# A minibinder on the helical face of an archaeal ATPase domain

The surface this binder covers is a mostly helical patch, bordered by loops, on an AAA+ ATPase domain-containing protein from a Nitrososphaerales archaeon. All structures and binding effects described here are model predictions, and experiments might show something different.

Target sequence: MPRLQIKDLFGKRVVITGEVGTGKTRLLSKLIDEAALAYDSKVAVLDLAPEVQINPNTTVGASVKTYCKHLNQVNYLRPKVIYAPRVQGRNKEEVLNLASKNASTIEPLLVSLTSTPPDILFIDDLTIYLQAGKIDLLTTLISKVRTFIATAYKGKVLLDDKGSGLSELEDNMLKYLLNDSKLNILEVPL

Starting minibinder, 66 residues: MRMRLIIRFADDEKAESEFNVKTDVEEYLKTLEEFLDVKVVYNEKLGEYFAYRNGKLLFIIREKKE

In silico complex, binder last:
């Protein structure tokens, strides 16, 4: 696993990519805690990780809340509900509808961050917004932030989208973002 | 002083977010209209802000009182 420290990432824009279970959220959480101790109120965390209940007593998914010890020291933002469209959608129409609902719920938070940009912005997981979001709103926000660090899914395990095309669209949007010559985003594959 | 807002979505009662804004509500709402292509109208009876796109209500914003 790459040995990244927050002090080496100041002024940079980084997207940590990888399969499920490669430690993306754990690595991001380590960096969040380091930033919280050094910058405190100038740090924002947008937590978009779905928490999917398999049954009434079991929730699946990793959140920075699981690993972070200093979230109370930063501007922590999370919508009350974030769907996992490929898991929770029963057919292609429901998959697309849930992705659209996620994007709509996230966008007012992106506007708030754009209006008052932090020094350091963390997003876990960027992929949820890329599924149906307004890419120009996201790139505008990133351009206003000095230090940007996010996670994104890149892999083969979660490709079944029930014929919706969501997985290909998501991958294309990630490639588009990573290849934006004005943002100079560094990909860190895990 | 920061203001705290609650946003809820017209077609999904589960969808809700809560966040702080640095500026007053009006400045945030103008930015929201620009970036999300919505028209925001204040509902004086309910004391809440209604956001529309093409005549359809999308979401409602209210100020959280302490």
């Amino acid at each position: 696993m790459p040995r990244l420290q927050i002090k080496d990432l100041f002024g940079k824009r980084v997207v940590i990519t990888g399969e499920v279970g490669t430690g993306k959220t754990r690595l991001l959480s380590k960096l969040i805690d380091e930033a919280a101790l050094a910058y405190d109120s100038k740090v924002a965390v947008l937590d978009l990780a779905p928490e999917v209940q398999i049954n009434p007593n079991t929730t699946v998914g990793a959140s920075v809340k699981t690993y972070c010890k200093h979230l109370n020291q930063v501007n922590y933002l999370r919508p009350k509900v974030i769907y996992a469209p490929r898991v929770q959608g029963r057919n292609k129409e429901e998959v697309l509808n849930l992705a659209s609902k996620n994007a709509s719920t996230i966008e007012p938070l992106l506007v708030s961050l754009t209006s008052t940009p932090p020094d350091i912005l963390f997003i876990d997981d960027l992929t949820i917004y890329l599924q149906a979001g307004k890419i120009d709103l996201l790139t505008t926000l990133i351009s206003k932030v000095r230090t940007f660090i996010a996670t994104a899914y890149k892999g083969k395990v979660l490709l079944d989208d029930k014929g919706s095309g969501l997985s290909e669209l998501e991958d294309n949007m990630l490639k588009y973002l990573l290849n934006d010559s004005k943002l100079n985003i560094l990909e860190v594959p895990l | 002083m920061r203001m705290r807002l609650i946003i809820r979505f017209a077609d999904d009662e589960k969808a809700e977010s809560e966040f702080n804004v640095k500026t007053d509500v009006e400045e945030y709402l103008k930015t929201l209209e620009e970036f999300l292509d919505v028209k925001v109208v204040y509902n004086e009876k309910l004391g809440e802000y209604f956001a529309y796109r093409n005549g359809k209500l999308l979401f409602i914003i209210r100020e959280k009182k302490e």

A helical stretch of the target from Lys101 to Ser115 crosses the site, with Pro108, Leu109 and Val111 forming a nonpolar middle. A loop carrying Pro79, Lys80, Val81 and Tyr83 lies on one side, and Lys134 and Leu137 on the other. The binder meets this surface with a helix and a β-sheet. Mutations are always in the binder, and each variant is compared with the parent sequence, meaning the best design up to that point.

## The second strand and the binder's helix

Glu16Asn, in the second strand, is predicted to improve binding. Glutamate forms a salt bridge and a backbone hydrogen bond with the target's Lys80, whereas asparagine only grazes that residue. Elsewhere, the binder's Ala15 and Thr31 reach the target's Thr105 and Ser115, while other packing is lost. These contacts do not readily explain the gain, though an exposed salt bridge is often worth little because water competes for both charges. Asn16 joins the parent sequence.

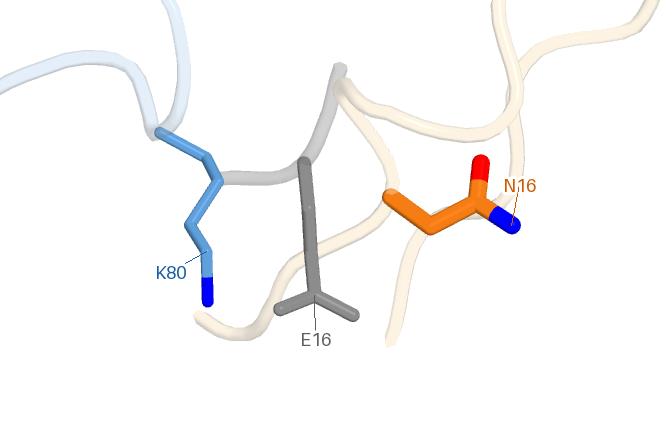
Glu16Asn beside the target's Lys80, with the old side chain in gray, the new one in orange and target residues in blue. Throughout, dashed lines are the polar contacts of just the one model drawn; the description keeps to bonds found in a majority of the models.

Tyr28Ser, in the binder's helix, comes out far behind in the prediction. Tyrosine lies against the target's Val111 and Ser112 and hydrogen-bonds to the backbone of Pro108. With serine, no reliable binding arrangement emerges. Serine keeps a hydroxyl group, but presumably lacks the reach to do either job.

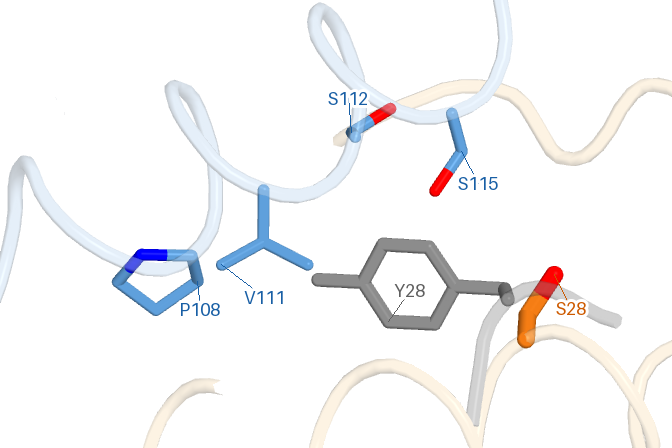
Tyr28Ser with the target's Pro108, Val111, Ser112 and Ser115.

Tyr28Val is also predicted to impair binding severely, again leaving the binder's placement uncertain. Valine is nonpolar, but it is short and has no hydroxyl. The two substitutions suggest that this position needs tyrosine's long ring, its hydrogen bond, or both. Tyr28 stays.

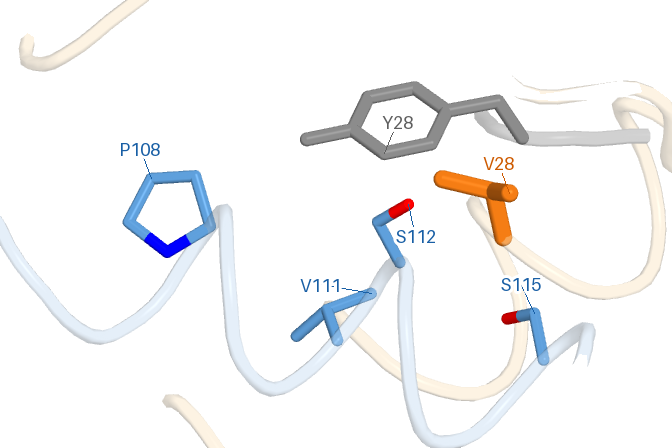
Tyr28Val with the target's Pro108, Val111, Ser112 and Ser115.

## The hairpin and the far end of the helix

Asp12Trp, in the loop joining the first two strands, falls far behind in the prediction. Aspartate hydrogen-bonds to the target's Tyr83 and rests against Lys101. The tryptophan variant has no dependable docked structure, probably because a bulky, uncharged ring suits this polar spot poorly.

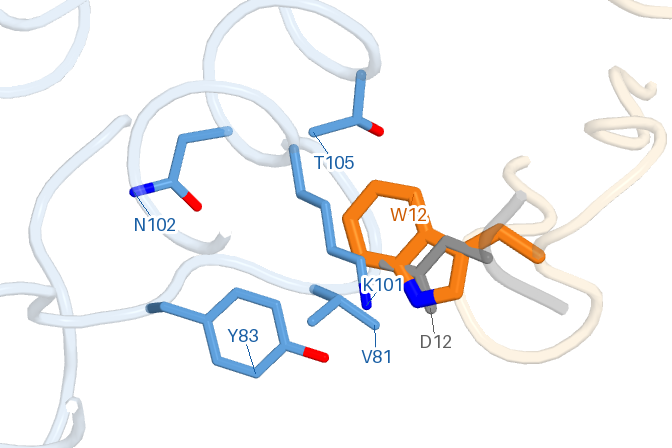
Asp12Trp near the target's Val81, Tyr83, Lys101, Asn102 and Thr105.

Together, Phe9Gln, Lys14Arg and Tyr28Glu are predicted to impair binding greatly. Gln9 trades phenylalanine's packing on the target's Pro108 for hydrogen bonds to Thr105 and the Lys101 backbone, and Arg14 hydrogen-bonds to Tyr83. Glu28, however, loses tyrosine's hold on Pro108 and Val111. That loss is a plausible cause, although this variant cannot apportion the damage.

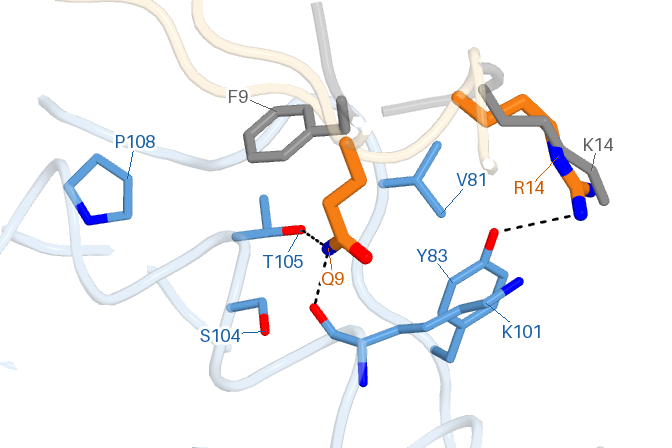
Phe9Gln and Lys14Arg with the target's Val81, Tyr83, Lys101, Ser104, Thr105 and Pro108.

Lys14Arg alone also comes out far behind in the prediction. Lysine only brushes the target's loop, while arginine packs against Tyr83 and hydrogen-bonds to it. Other contacts rearrange, and the binder's Phe9 leaves Pro108. A new bond at the rim may come at the expense of central packing, but the contacts do not clearly account for so large a drop.

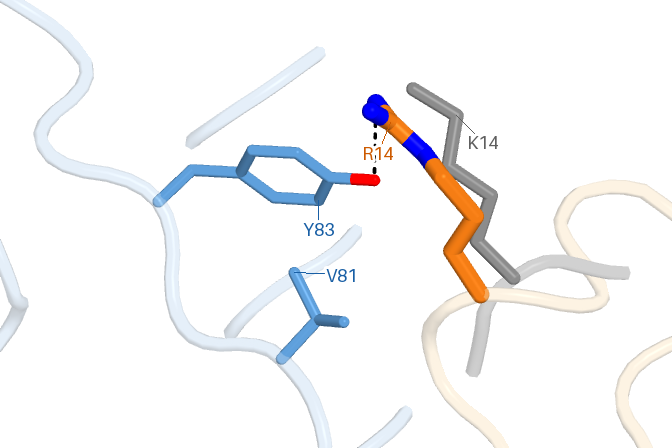
Lys14Arg beside the target's Val81 and Tyr83.

For Leu36Phe, in the binder's helix, the predicted impairment is large. Leucine touches the target's Glu107 and Val111, and phenylalanine extends to Leu110, Thr114 and Leu137 as well. Meanwhile the binder's Phe35 loses Thr114 and Leu137. The new ring appears to displace its neighbor, so extra contacts at one position need not mean a better fit overall.

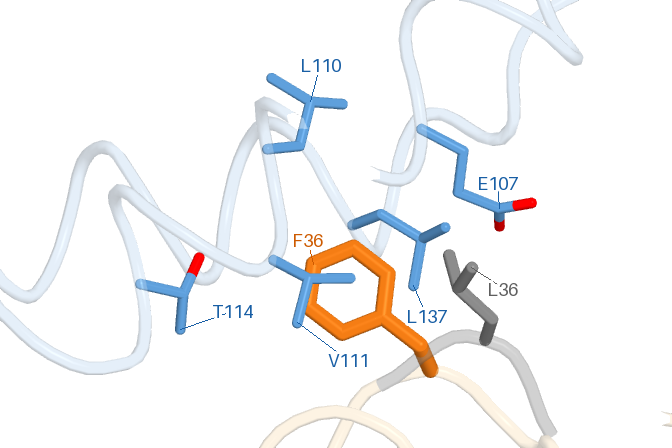
Leu36Phe among the target's Glu107, Leu110, Val111, Thr114 and Leu137.

Phe9Tyr, in the first strand, is predicted to impair binding sharply. Phenylalanine covers the target's Thr105 and Pro108, but tyrosine retains only Thr105, and the binder's Ala15 loses its contact there. The added hydroxyl finds no hydrogen-bond partner on the target and may make the ring harder to accommodate.

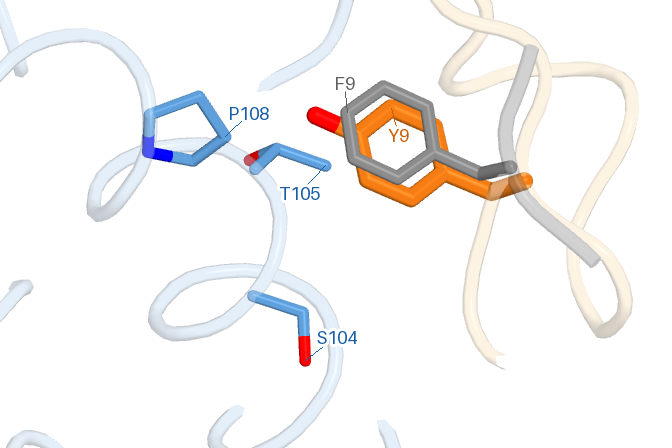
Phe9Tyr with the target's Ser104, Thr105 and Pro108.

Phe9Leu comes out ahead in the prediction. Leucine also gives up the target's Pro108, but settles against Lys101, Ser104 and Thr105. The binder's Asp12 regains a salt bridge to Lys101, and Asn16 makes a backbone hydrogen bond with Lys80. A smaller nonpolar side chain may let the hairpin sit more comfortably. Leu9 is carried forward with Asn16.

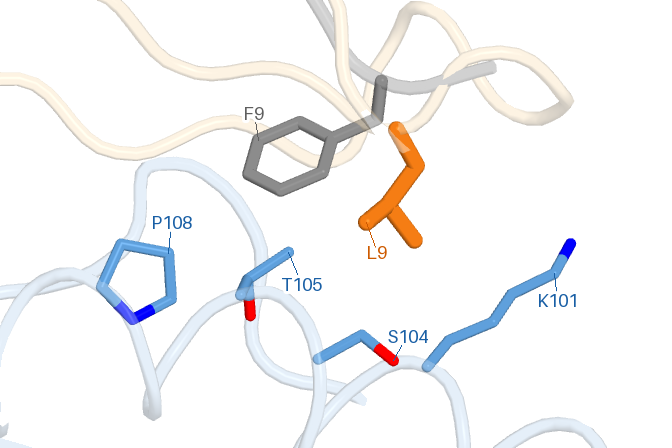
Phe9Leu with the target's Lys101, Ser104, Thr105 and Pro108.

## Across the sheet and helix

The combination of Leu9Lys, Lys14Arg and Phe35Gly is predicted to impair binding heavily. The binder docks differently: Lys9 lies by the target's Ser112 and Ser115, Arg14 has no stable partner, and the Gly35 backbone bonds to Lys80 and Val81. Removing nonpolar side chains from both sheet and helix probably undermines the original arrangement.

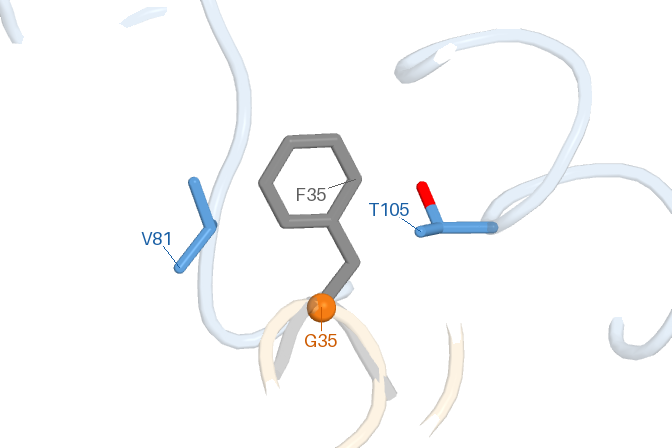
Phe35Gly near the target's Val81 and Thr105, with the old binder superimposed on the new pose.

With Ile7Lys, Glu18Phe and Phe35Leu, the variant comes out far behind in the prediction, and no trustworthy complex emerges. In the parent sequence, Ile7 rests on the target's Pro108, Glu18 makes no lasting contact, and Phe35 covers Val111, Thr114 and Leu137. A charge against the proline ring could be costly, but the three effects cannot be separated.

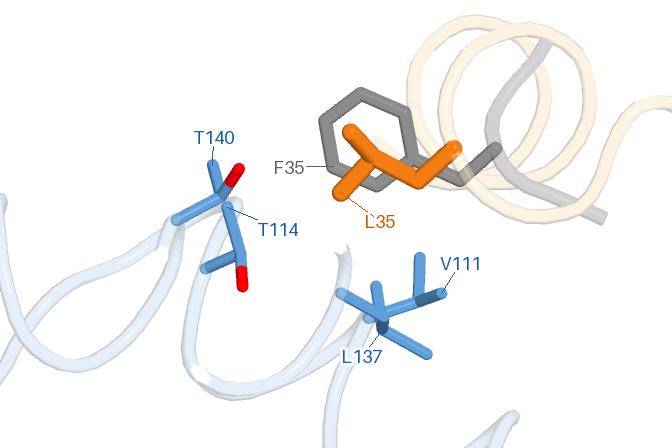
Phe35Leu with the target's Val111, Thr114, Leu137 and Thr140.

Glu18Met, Asn20Leu and Leu36Phe together bring a large predicted impairment of binding. Neither new strand residue finds much to hold: Met18 skims the target's Lys80, and Leu20 loses asparagine's faint contact with Ser112. Phe36 again spreads toward Thr114 and Leu137. The binder shifts, and its Asp12 loses Tyr83 and its packing on Lys101, which fits the idea that a ring at position 36 disturbs the seating.

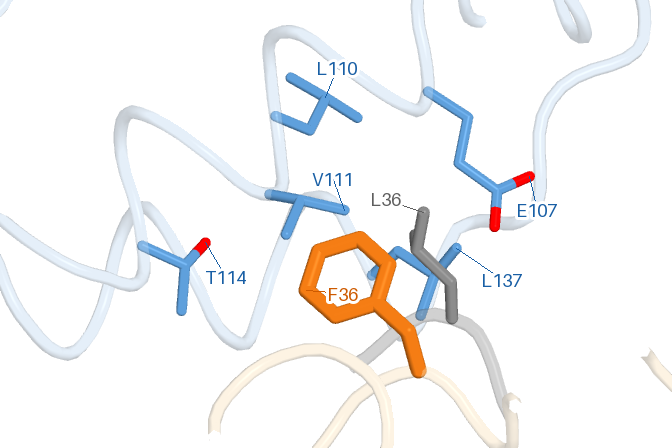
Leu36Phe with the target's Glu107, Leu110, Val111, Thr114 and Leu137, with the old binder superimposed on the new pose.

Leu9Phe, Asn16Glu and Ser17Asp leave the variant far behind in the prediction. The first two reverse the adopted mutations: Phe9 returns to the target's Pro108, and Glu16 hardly meets Lys80. Ser17 touches Leu109 and bonds to the Thr105 backbone, whereas aspartate turns to Pro79 and the Lys80 backbone. The salt bridge from the binder's Asp12 also disappears. The reversals obscure aspartate's own effect.

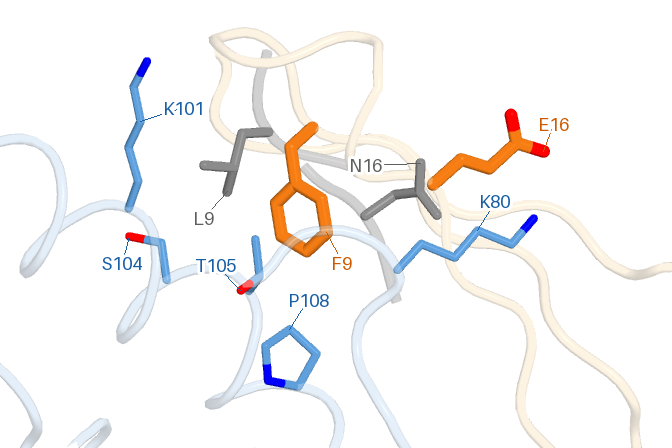
Leu9Phe and Asn16Glu with the target's Lys80, Lys101, Ser104, Thr105 and Pro108.

Phe19Tyr, in the second strand, is predicted to impair binding greatly. Both rings lie against the target's Leu109 and Ser112, and tyrosine also reaches Leu77. No lost contact explains the result. One possibility is that the hydroxyl sheds water beside these leucines without gaining a hydrogen bond in return.

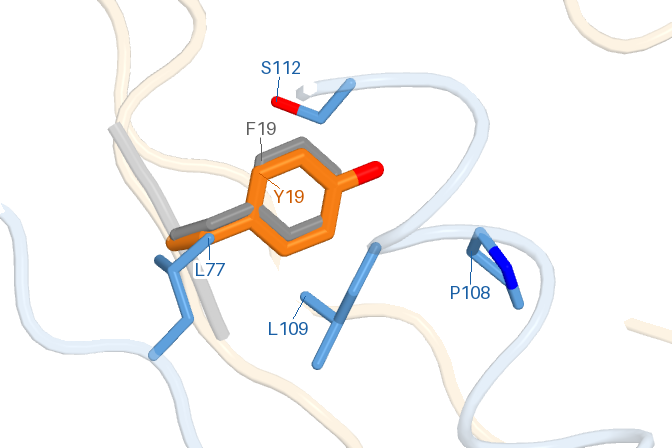
Phe19Tyr with the target's Leu77, Pro108, Leu109 and Ser112.

## Around the nonpolar patch and its edges

Phe35Asp comes out behind in the prediction. Aspartate still touches the target's Val111 and Leu137 but loses Thr114, and the binder's Phe59 slips off Pro108. A short, charged side chain is probably a poor cover for this largely nonpolar patch.

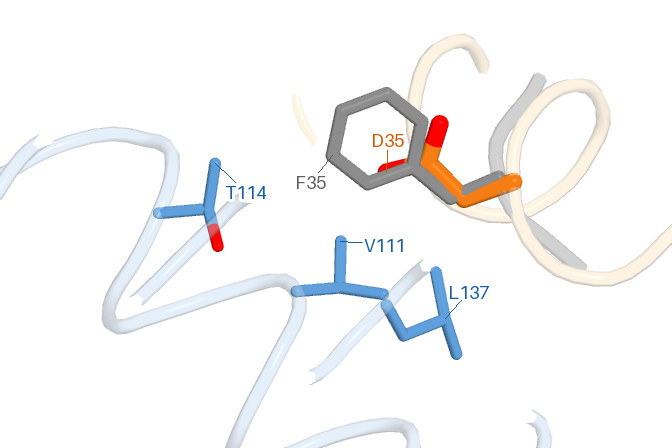
Phe35Asp beside the target's Val111, Thr114 and Leu137.

Ser17Val, Phe35Leu and Phe59Tyr are jointly predicted to improve binding. Val17 gives up serine's hydrogen bond and packs against the target's Pro79, Thr105 and Leu109. Leu35 keeps phenylalanine's partners, Val111, Thr114 and Leu137. Tyr59, in the fifth strand, preserves packing on Ser104 and Pro108 and adds a hydrogen bond to the Ser104 backbone. Unlike the hydroxyls tried at positions 9 and 19, this one has a partner on the target. All three mutations enter the parent sequence, and none can be credited individually.

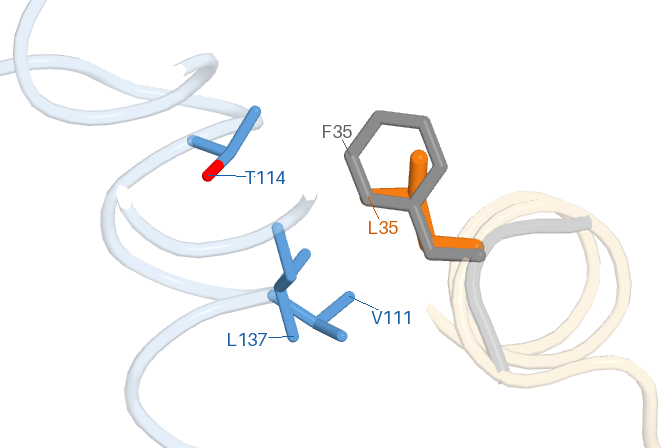
Phe35Leu beside the target's Val111, Thr114 and Leu137.

Leu9Ala, Leu35Val and Leu36Val come out far behind as a set in the prediction. Ala9 no longer reaches the target's Lys101 or Ser104, Val35 loses Thr114, and Val36 loses Val111. All remain nonpolar, so insufficient reach is a likely explanation, although valine also suits a helix less well than leucine does.

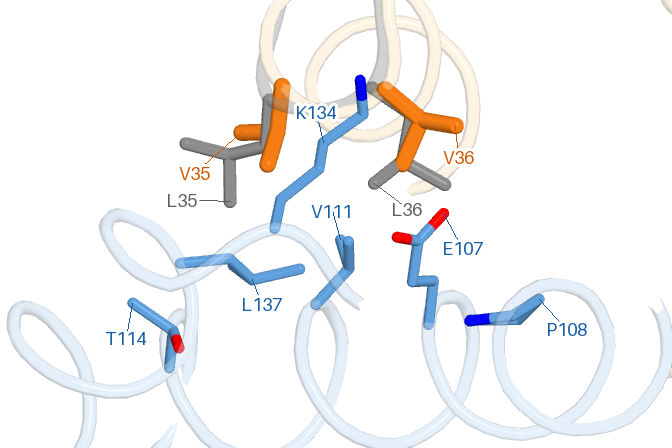
Leu35Val and Leu36Val with the target's Glu107, Pro108, Val111, Thr114, Lys134 and Leu137.

Arg53Lys, in the fourth strand, leaves predicted binding essentially unchanged. Arginine makes only a glancing contact with the target's Glu107, while lysine sits near the like charge of Lys134. Neither seems to contribute much, and the parent sequence keeps Arg53.

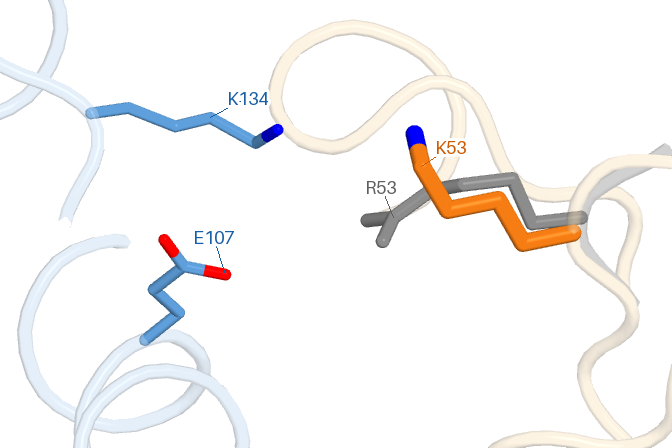
Arg53Lys near the target's Glu107 and Lys134.

## The interface as a whole

The best design carries Phe9Leu, Glu16Asn, Ser17Val, Phe35Leu and Phe59Tyr. It comes out far ahead of the starting binder in the prediction, and its interface is modelled with confidence.

Final sequence: MRMRLIIRLADDEKANVEFNVKTDVEEYLKTLEELLDVKVVYNEKLGEYFAYRNGKLLYIIREKKE

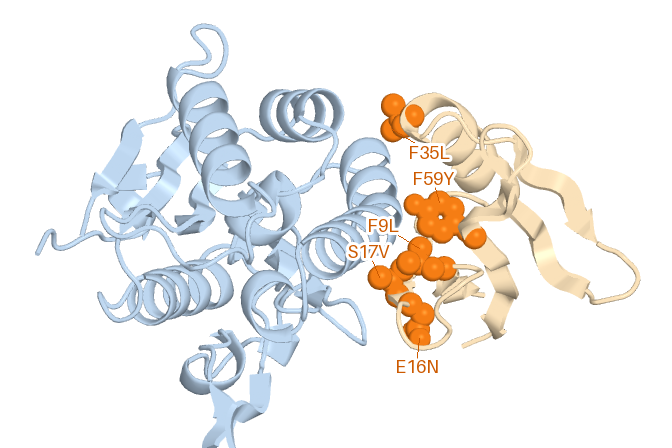
The final complex, with the target in pale blue, the binder in pale orange and side chains that differ from the start as orange spheres.

The predictions favor close-fitting nonpolar cover over the target's Pro108, Leu109 and Val111, extending to Thr114 and Leu137. On the binder, Ile7, Phe19, Leu32 and Leu36 supply much of it, with Tyr28 combining ring packing and a bond to the target's backbone. Position 9 does best with leucine among the residues tried, and position 35 suits a sizable nonpolar side chain. Val17 and Tyr59 fit well, though the evidence for them is shared with Leu35.

At the rim, the predictions favor keeping the binder's small, acidic Asp12 beside the target's Tyr83 and Lys101, and neutral Asn16 beside Lys80. They disfavor shortening Tyr28, trimming the interface leucines together, placing an acid at position 35, and introducing arginine at 14 or large rings at 12 and 36. An added hydroxyl appears acceptable where it finds a hydrogen-bond partner, and is best avoided at positions 9 and 19, where it finds none on the target.